Student: The target is a CheW-like domain-containing protein from Oxalobacteraceae.

Target sequence: MKLIEFKCQDHRFGLPIACVRRALLSAQPTVLPGAPEVVLGVLNIGSEVITIIDFRRRIGLPGGAIDTSQRLIIVELANCSVGFLVDDVLGITDRDVCGLADVPQQLAGADFVKAIIRLDDGLCIILDPERFLFEDEIALLRNALGAA

Starting minibinder: NLPKFKNESEMFREILMFLGEMFDGEEGYSEEREEEFIEEMAERGGMSKEEMRKLYSQFKSVYLLLFRKRQ

The two are predicted to dock like this:
């Protein structure tokens, strides 16, 4: 499985490259009043208005001002595209998926974690971008987009 | 479980389930249960206790960041 990998604190994360459209330099989104806290706002990318999600806030870390070292990963979902603001893109890596640890469904709090892979020096957390927003957040976002 | 685990995925799932019970289960956190678990998993996985403790610590860090219930 090919992943675009990035670090946040001491942890390595991966998004499946098959769902990634582009990786871009960071940019300041237009604030979207009423949107969920994890949503920084929207950007026009090509002919699309793309919702930008703060990855740090999604995983329970404090957000901050957007830094020029950050990157946007644009991901194509089943019904839309979204952008993830991430701290440190490491590149594209081909990972052996035969040893994937599926996350038990009984575990709370992280539906967006698809699997975990053991590396020589740690773990790589594989993400499911379709699950990055909770249902109440999707409703807030939909309302905010409609009012704008 | 070499010889008792089919693969690493089975071992990792057991670690994650144990972390769920330890931090979000009814009985709460116990260092004694944690150490007993590490010893058991090292034996079942055919690795030293030191290697299993390192692996467990990595999963514990991920669990506390991403999986712990948010109130």
């Amino acid at each position: 499985m090919k992943l675009i990998e990035f670090k946040c604190q001491d942890h390595r994360f991966g998004l499946p490259i098959a769902c990634v459209r582009r990786a871009l330099l960071s940019a300041q989104p237009t604030v979207l009043p009423g949107a969920p806290e994890v949503v920084l706002g929207v950007l026009n990318i090509g002919s699309e208005v793309i919702t930008i999600i703060d990855f740090r806030r999604r995983i329970g870390l404090p957000g901050g001002a957007i830094d020029t070292s950050q990157r946007l990963i644009i991901v194509e979902l089943a019904n839309c595209s979204v952008g993830f603001l991430v701290d440190d893109v490491l590149g594209i890596t081909d990972r052996d998926v035969c040893g994937l640890a599926d996350v038990p469904q009984q575990l709370a709090g992280a539906d967006f974690v698809k699997a975990i892979i053991r590396l020589d020096d740690g773990l790589c957390i594989i993400l499911d971008p379709e699950r990055f927003l909770f249902e109440d957040e999707i409703a807030l976002l939909r309302n905010a987009l409609g009012a704008a | 479980n070499l010889p008792k685990f089919k693969n690493e995925s089975e071992m990792f799932r057991e670690i994650l389930m144990f972390l769920g019970e330890m931090f979000d289960g009814e009985e709460g956190y116990s260092e004694e249960r944690e150490e007993e678990f590490i010893e058991e998993m090292a034996e079942r996985g055919g690795m030293s206790k030191e290697e299993m403790r390192k692996l467990y610590s990595q999963f514990k860090s991920v669990y506390l960041l991403l999986f712990r219930k948010r109130q």

Tutor: All structures and changes in binding here are computational predictions, unconfirmed by measurement.

Student: The first candidate changes the binder's L to M at position 16 and S to A at position 61. L16 touches the target's P104, and S61 hydrogen-bonds to its H11. What happens?

Tutor: The pair is predicted to be tolerated, and the starting design remains the current lead. M16 contacts target L107 instead, while A61 gives up the hydrogen bond, which may therefore be dispensable.

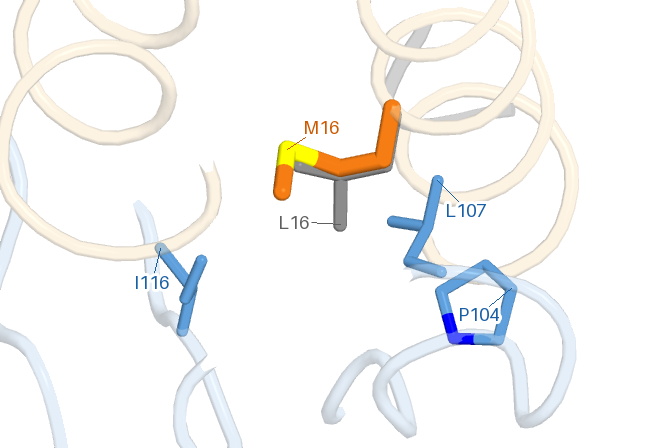
L to M at position 16 near target P104 and L107, with the old side chain gray, the new one orange and target residues blue. These views use one predicted model apiece and draw its polar contacts as dashes; the text follows the consensus of the predictions, so the two can differ.

Student: What about E to F at position 8 and R to I at position 70? E8 forms a salt bridge with target R118, and R70 grazes I59, G60 and G109.

Tutor: Predicted affinity is lower, so neither is kept. F8 lies against target G99 and R118 but cannot pair charges, and I70 makes no lasting contact. Binder S9 also loses its hydrogen bond to the target's L100 backbone, so lost polar contacts may contribute.

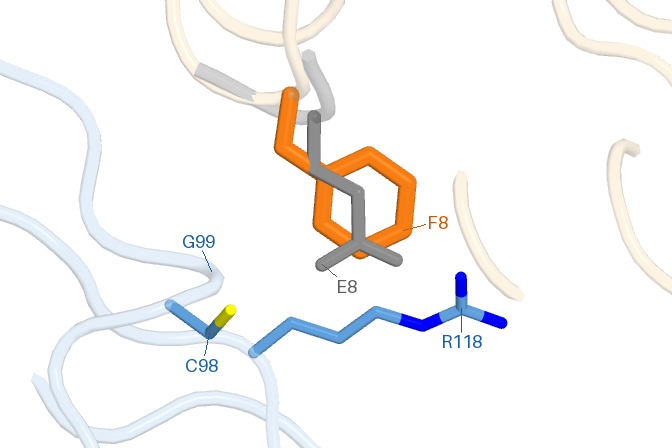
E to F at position 8 beside target G99 and R118.

Student: And F to A at position 59 with L to V at position 66? F59 rests on target I116 and L123, and L66 on F13, I59 and I125.

Tutor: The modelled interface deteriorates sharply. A59 hardly reaches target L123, and V66 keeps F13 and gains F112 but leaves I59 and I125. Shrinking both probably leaves this hydrophobic surface poorly covered.

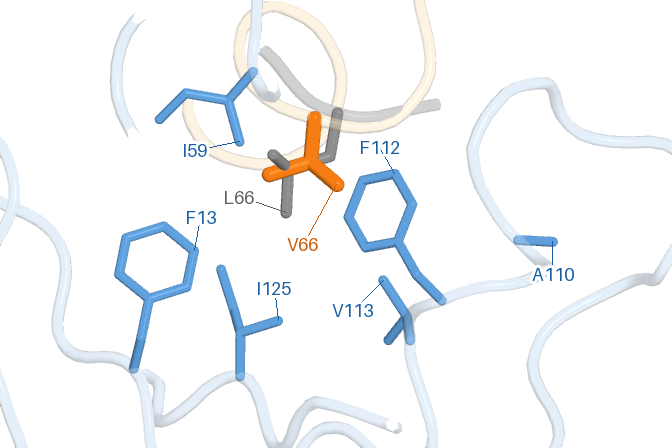
L to V at position 66 among target F13, I59, F112 and I125.

Student: Suppose we take F to Y at position 59 and F to M at position 67? F59 covers target I116 and L123, while F67 meets V103, L107, A110, V113 and I116.

Tutor: That candidate is predicted to bind far more weakly. Y59 retains only target L123, and M67 touches just Q106 and L107. Both leave I116, suggesting poorer nonpolar packing, though their effects cannot be separated.

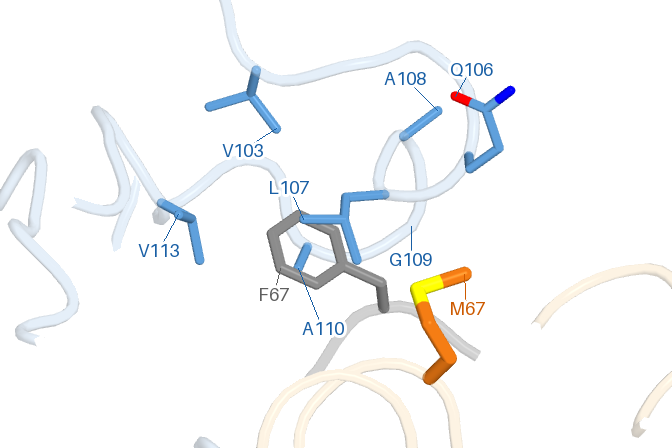
F to M at position 67 near target V103, Q106, L107 and V113.

Student: How about L to K at position 16, which touches target P104, and F to L at position 67, in the pocket around V103 and V113?

Tutor: This is predicted to be severely damaging. No reliable bound arrangement emerges, so there are no contacts to interpret. A charge beside the target's nonpolar P104 and L107 is one possible cause.

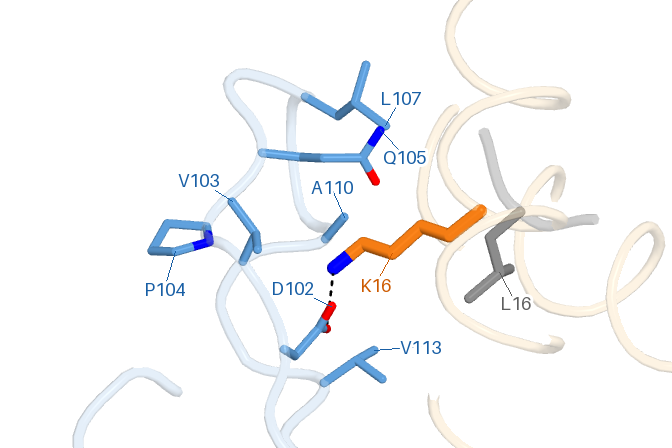
L to K at position 16 near target P104 and L107.

Student: Next is S to A at position 9 and G to A at position 45. S9 hydrogen-bonds to the target's L100 backbone; G45 has no regular target contact.

Tutor: Predicted affinity is essentially unchanged, and the current lead stays. A9 only skims target G99, L100 and A101, and A45 remains uninvolved. The serine's hydrogen bond appears inessential.

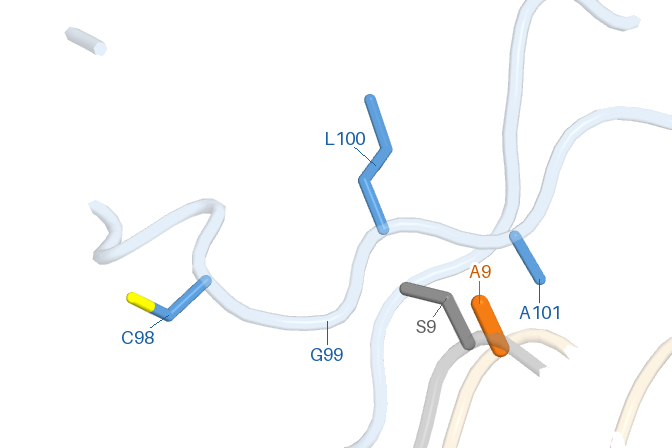
S to A at position 9 beside target G99, L100 and A101.

Student: What of F to M at position 59, over target I116 and L123, with F to L at position 67, in the V103 and V113 pocket?

Tutor: These are predicted to be tolerated, without displacing the current lead. M59 preserves both contacts. L67 meets target L107, G109 and V113, and its backbone hydrogen-bonds to that of A108. Neither position seems to require a ring, which casts suspicion on K16 in the earlier pairing with L67.

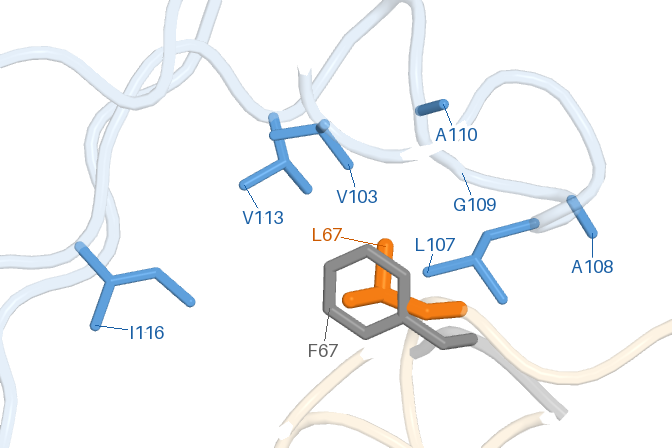
F to L at position 67 among target L107, A108, G109 and V113.

Student: Then L to Q at position 65 and F to R at position 67? L65 touches target H11 and L61, and F67 occupies its nonpolar pocket.

Tutor: They are predicted to destabilize the complex greatly. The binder shifts, Q65 keeps only target L61, and R67 finds no stable partner. A hydrophobic pocket probably cannot accommodate arginine's charge.

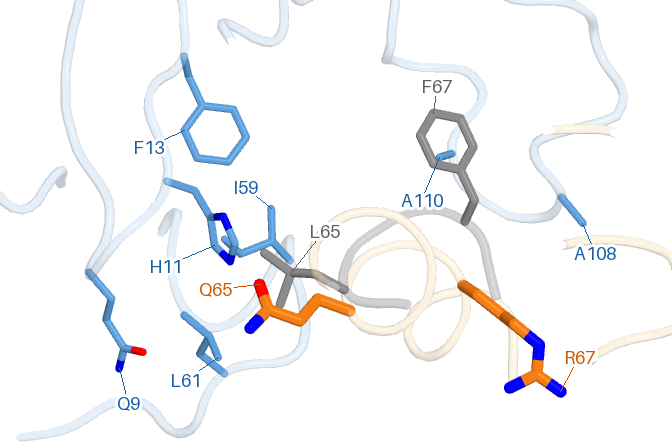
L to Q at position 65 and F to R at position 67, with target H11, L61 and A110.

Student: And L to N at position 65, next to target H11 and L61, plus L to W at position 66, over F13, I59 and I125?

Tutor: The modelled interface deteriorates. N65 only brushes target H11 and I59, and W66 keeps F13 and I59 but loses I125. The binder's first helix also sheds contacts, perhaps because the bulky ring changes how the binder sits.

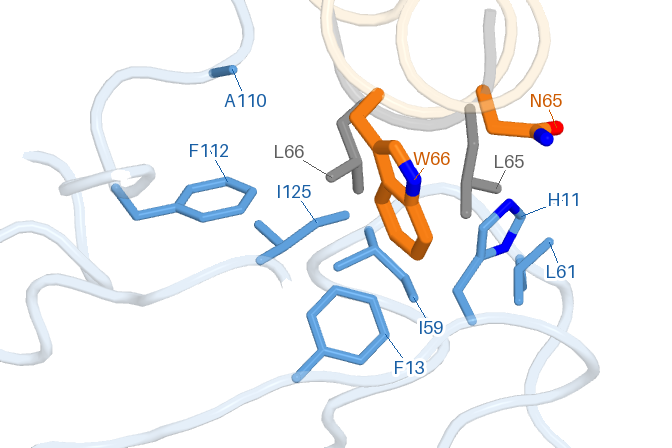
L to N at position 65 and L to W at position 66, near target H11, F13, I59 and I125.

Student: What about L to Q at position 55 and L to R at position 66? L55 leans on target R118, and L66 on F13, I59 and I125.

Tutor: Predicted affinity is much lower, and the binder cannot be placed with confidence. Burying a charge at 66 is a plausible cause, though Q55 may contribute.

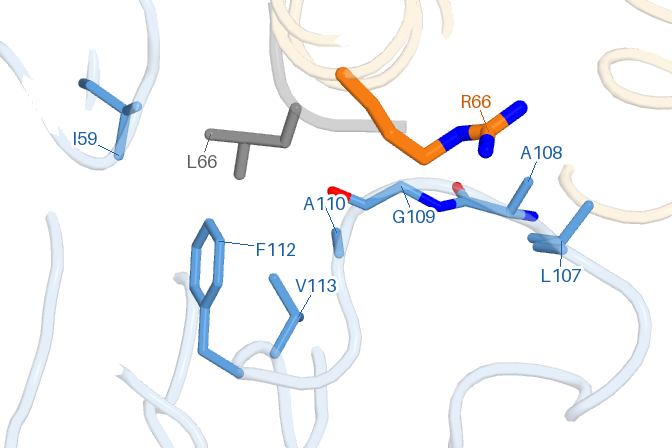
L to R at position 66, laid onto the earlier design's pose, near target I59, A110 and F112.

Student: Consider F to Y at position 59, over target I116 and L123, with L to I at position 65, beside H11 and L61.

Tutor: The combination is predicted to be damaging. Y59 keeps both partners this time, and I65 trades target L61 for I59. The contacts explain little, although tyrosine's hydroxyl may suit the nonpolar patch poorly.

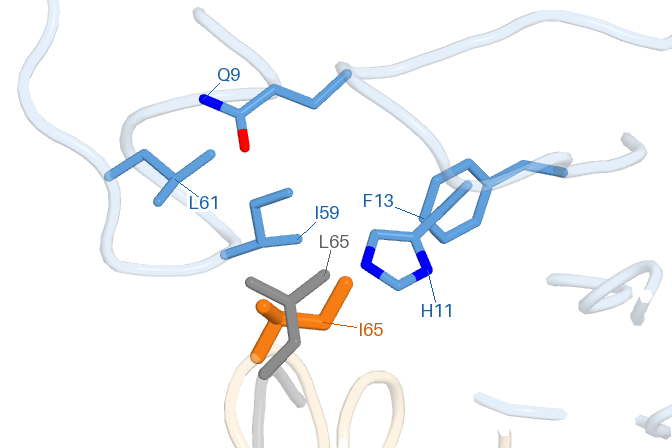
L to I at position 65 among target H11, I59 and L61.

Student: And V to P at position 62 with R to Q at position 70? V62 touches target I125, and R70 lightly meets I59, G60 and G109.

Tutor: This candidate is predicted to bind more weakly. P62 touches target H11 and I125, while Q70 has no persistent contact. Nearby, binder Q58 loses target L123 and F59 loses I116, possibly because proline distorts their helix.

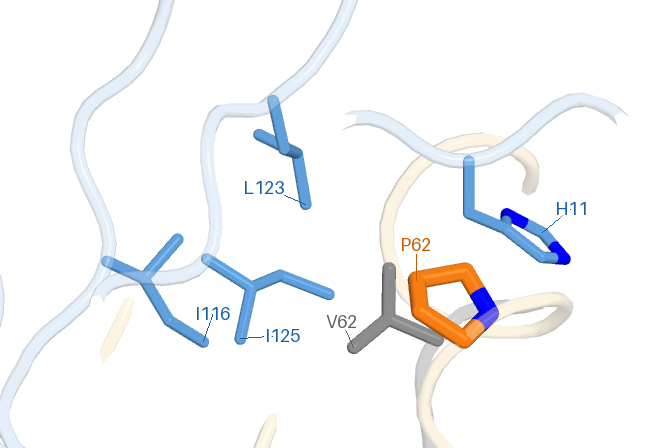
V to P at position 62 near target H11 and I125.

Student: What about Q to D at position 58 and L to Q at position 65? Q58 touches target G122 and L123, and L65 touches H11 and L61.

Tutor: The modelled interface improves, and this becomes the current lead. D58 keeps target L123. Q65 contacts H11 and hydrogen-bonds to the target's I59 backbone, which the shorter asparagine does not do. That bond may help, but D58 could share the credit. The result also points to R67 as the main problem in the earlier Q65 candidate.

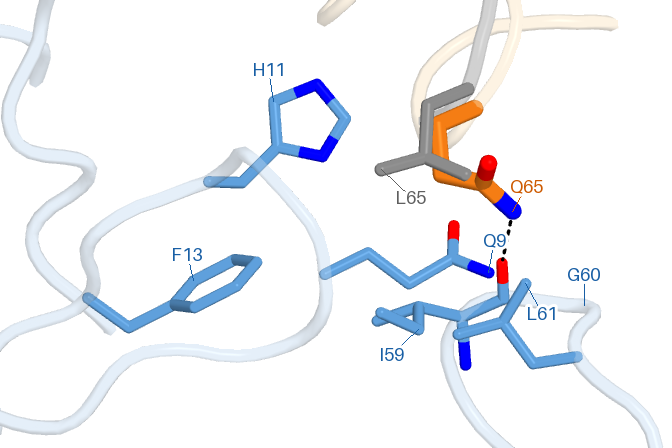
L to Q at position 65 beside target H11, I59 and L61.

Student: From there, take G to H at position 20 and M to A at position 41. G20 scarcely meets target L107, and M41 has no consistent target contact.

Tutor: The pair is predicted to stabilize the complex, and both carry forward into a new current lead. H20 rests against target L107, while A41 stays off the interface. Binder R13 gains a salt bridge to target D102 as E8 loses its bridge to R118. Covering L107 may help, though neither mutation is tested alone.

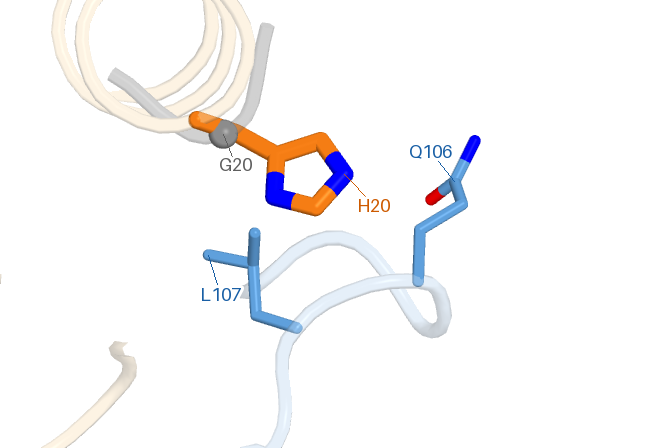
G to H at position 20 beside target Q106 and L107.

Student: How do S to F at position 9 and F to I at position 67 fare? S9 now hydrogen-bonds to the target's backbone at L100 and D102. F67 touches V103, L107, G109, V113 and I116, with a backbone hydrogen bond to A108.

Tutor: Predicted affinity falls steeply, so the current lead stands. F9 merely grazes target C98, and I67 contacts only L107 and A110. The ring may be too large at 9, and isoleucine's branching may fit the pocket less well than leucine's.

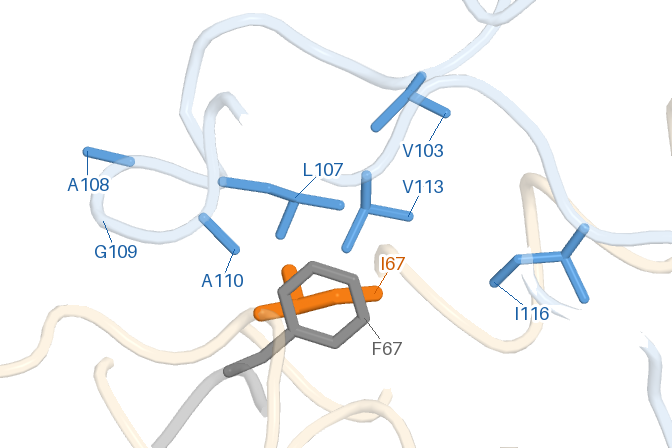
F to I at position 67 among target V103, L107, A110 and V113.

Student: And F to W at positions 12 and 59? F12 lies against target A101 and R118, and F59 against I116 and L123.

Tutor: They are predicted to be strongly damaging. W12 leaves target A101 and touches I117, R118 and L123, while W59 keeps both partners. With contacts still plentiful, the cause is unclear; the larger rings may crowd each other near L123.

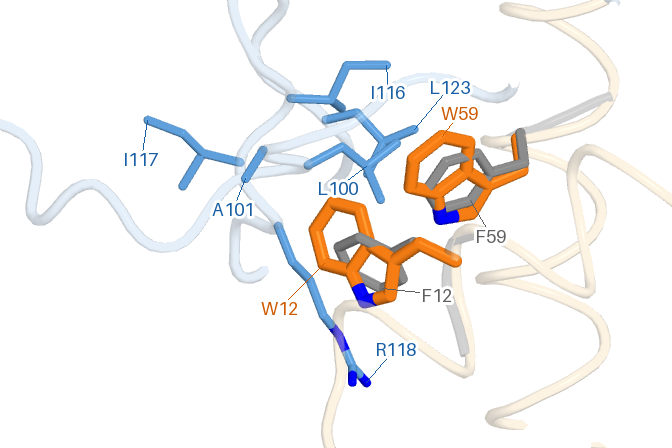
F to W at positions 12 and 59, near target A101, I116, R118 and L123.

Student: Which design is best overall?

Tutor: The one carrying H20, A41, D58 and Q65. It has a confidently modelled interface and is predicted to bind far more tightly than the start.

Its sequence: NLPKFKNESEMFREILMFLHEMFDGEEGYSEEREEEFIEEAAERGGMSKEEMRKLYSDFKSVYLQLFRKRQ

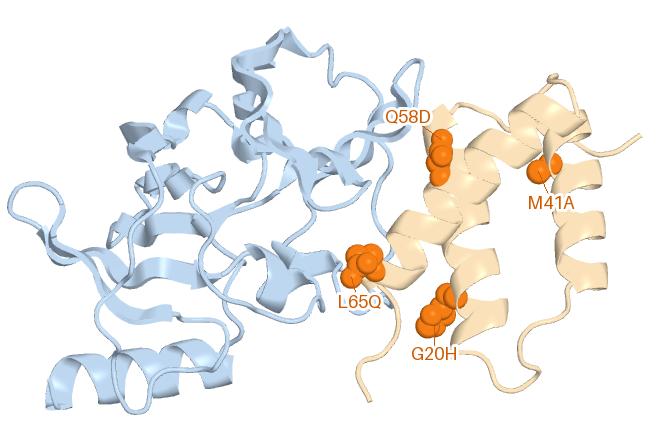
The whole final complex, with the target pale blue, the binder pale orange and side chains that differ from the start as orange spheres.

Student: So what does this target want from a binder?

Tutor: The predictions favor a hydrophobic core on the binder's third helix: F59 over target I116 and L123, V62 on I125, L66 against F13, I59 and I125, and F67 in the pocket around V103, L107 and V113. M59 with L67 is a tolerated alternative.

They also favor keeping F12 against target A101 and R118, a small residue at 9, and nonpolar L or M at 16. The best design adds polar residues at the edges: Q65 bonding to the target's I59 backbone, D58 beside L123 and H20 on L107, with R13 pairing with D102.

Although the mutations all come in pairs, the predictions argue against positive charge at 16, 66 or 67, proline at 62, and substantially shrinking or enlarging the core side chains.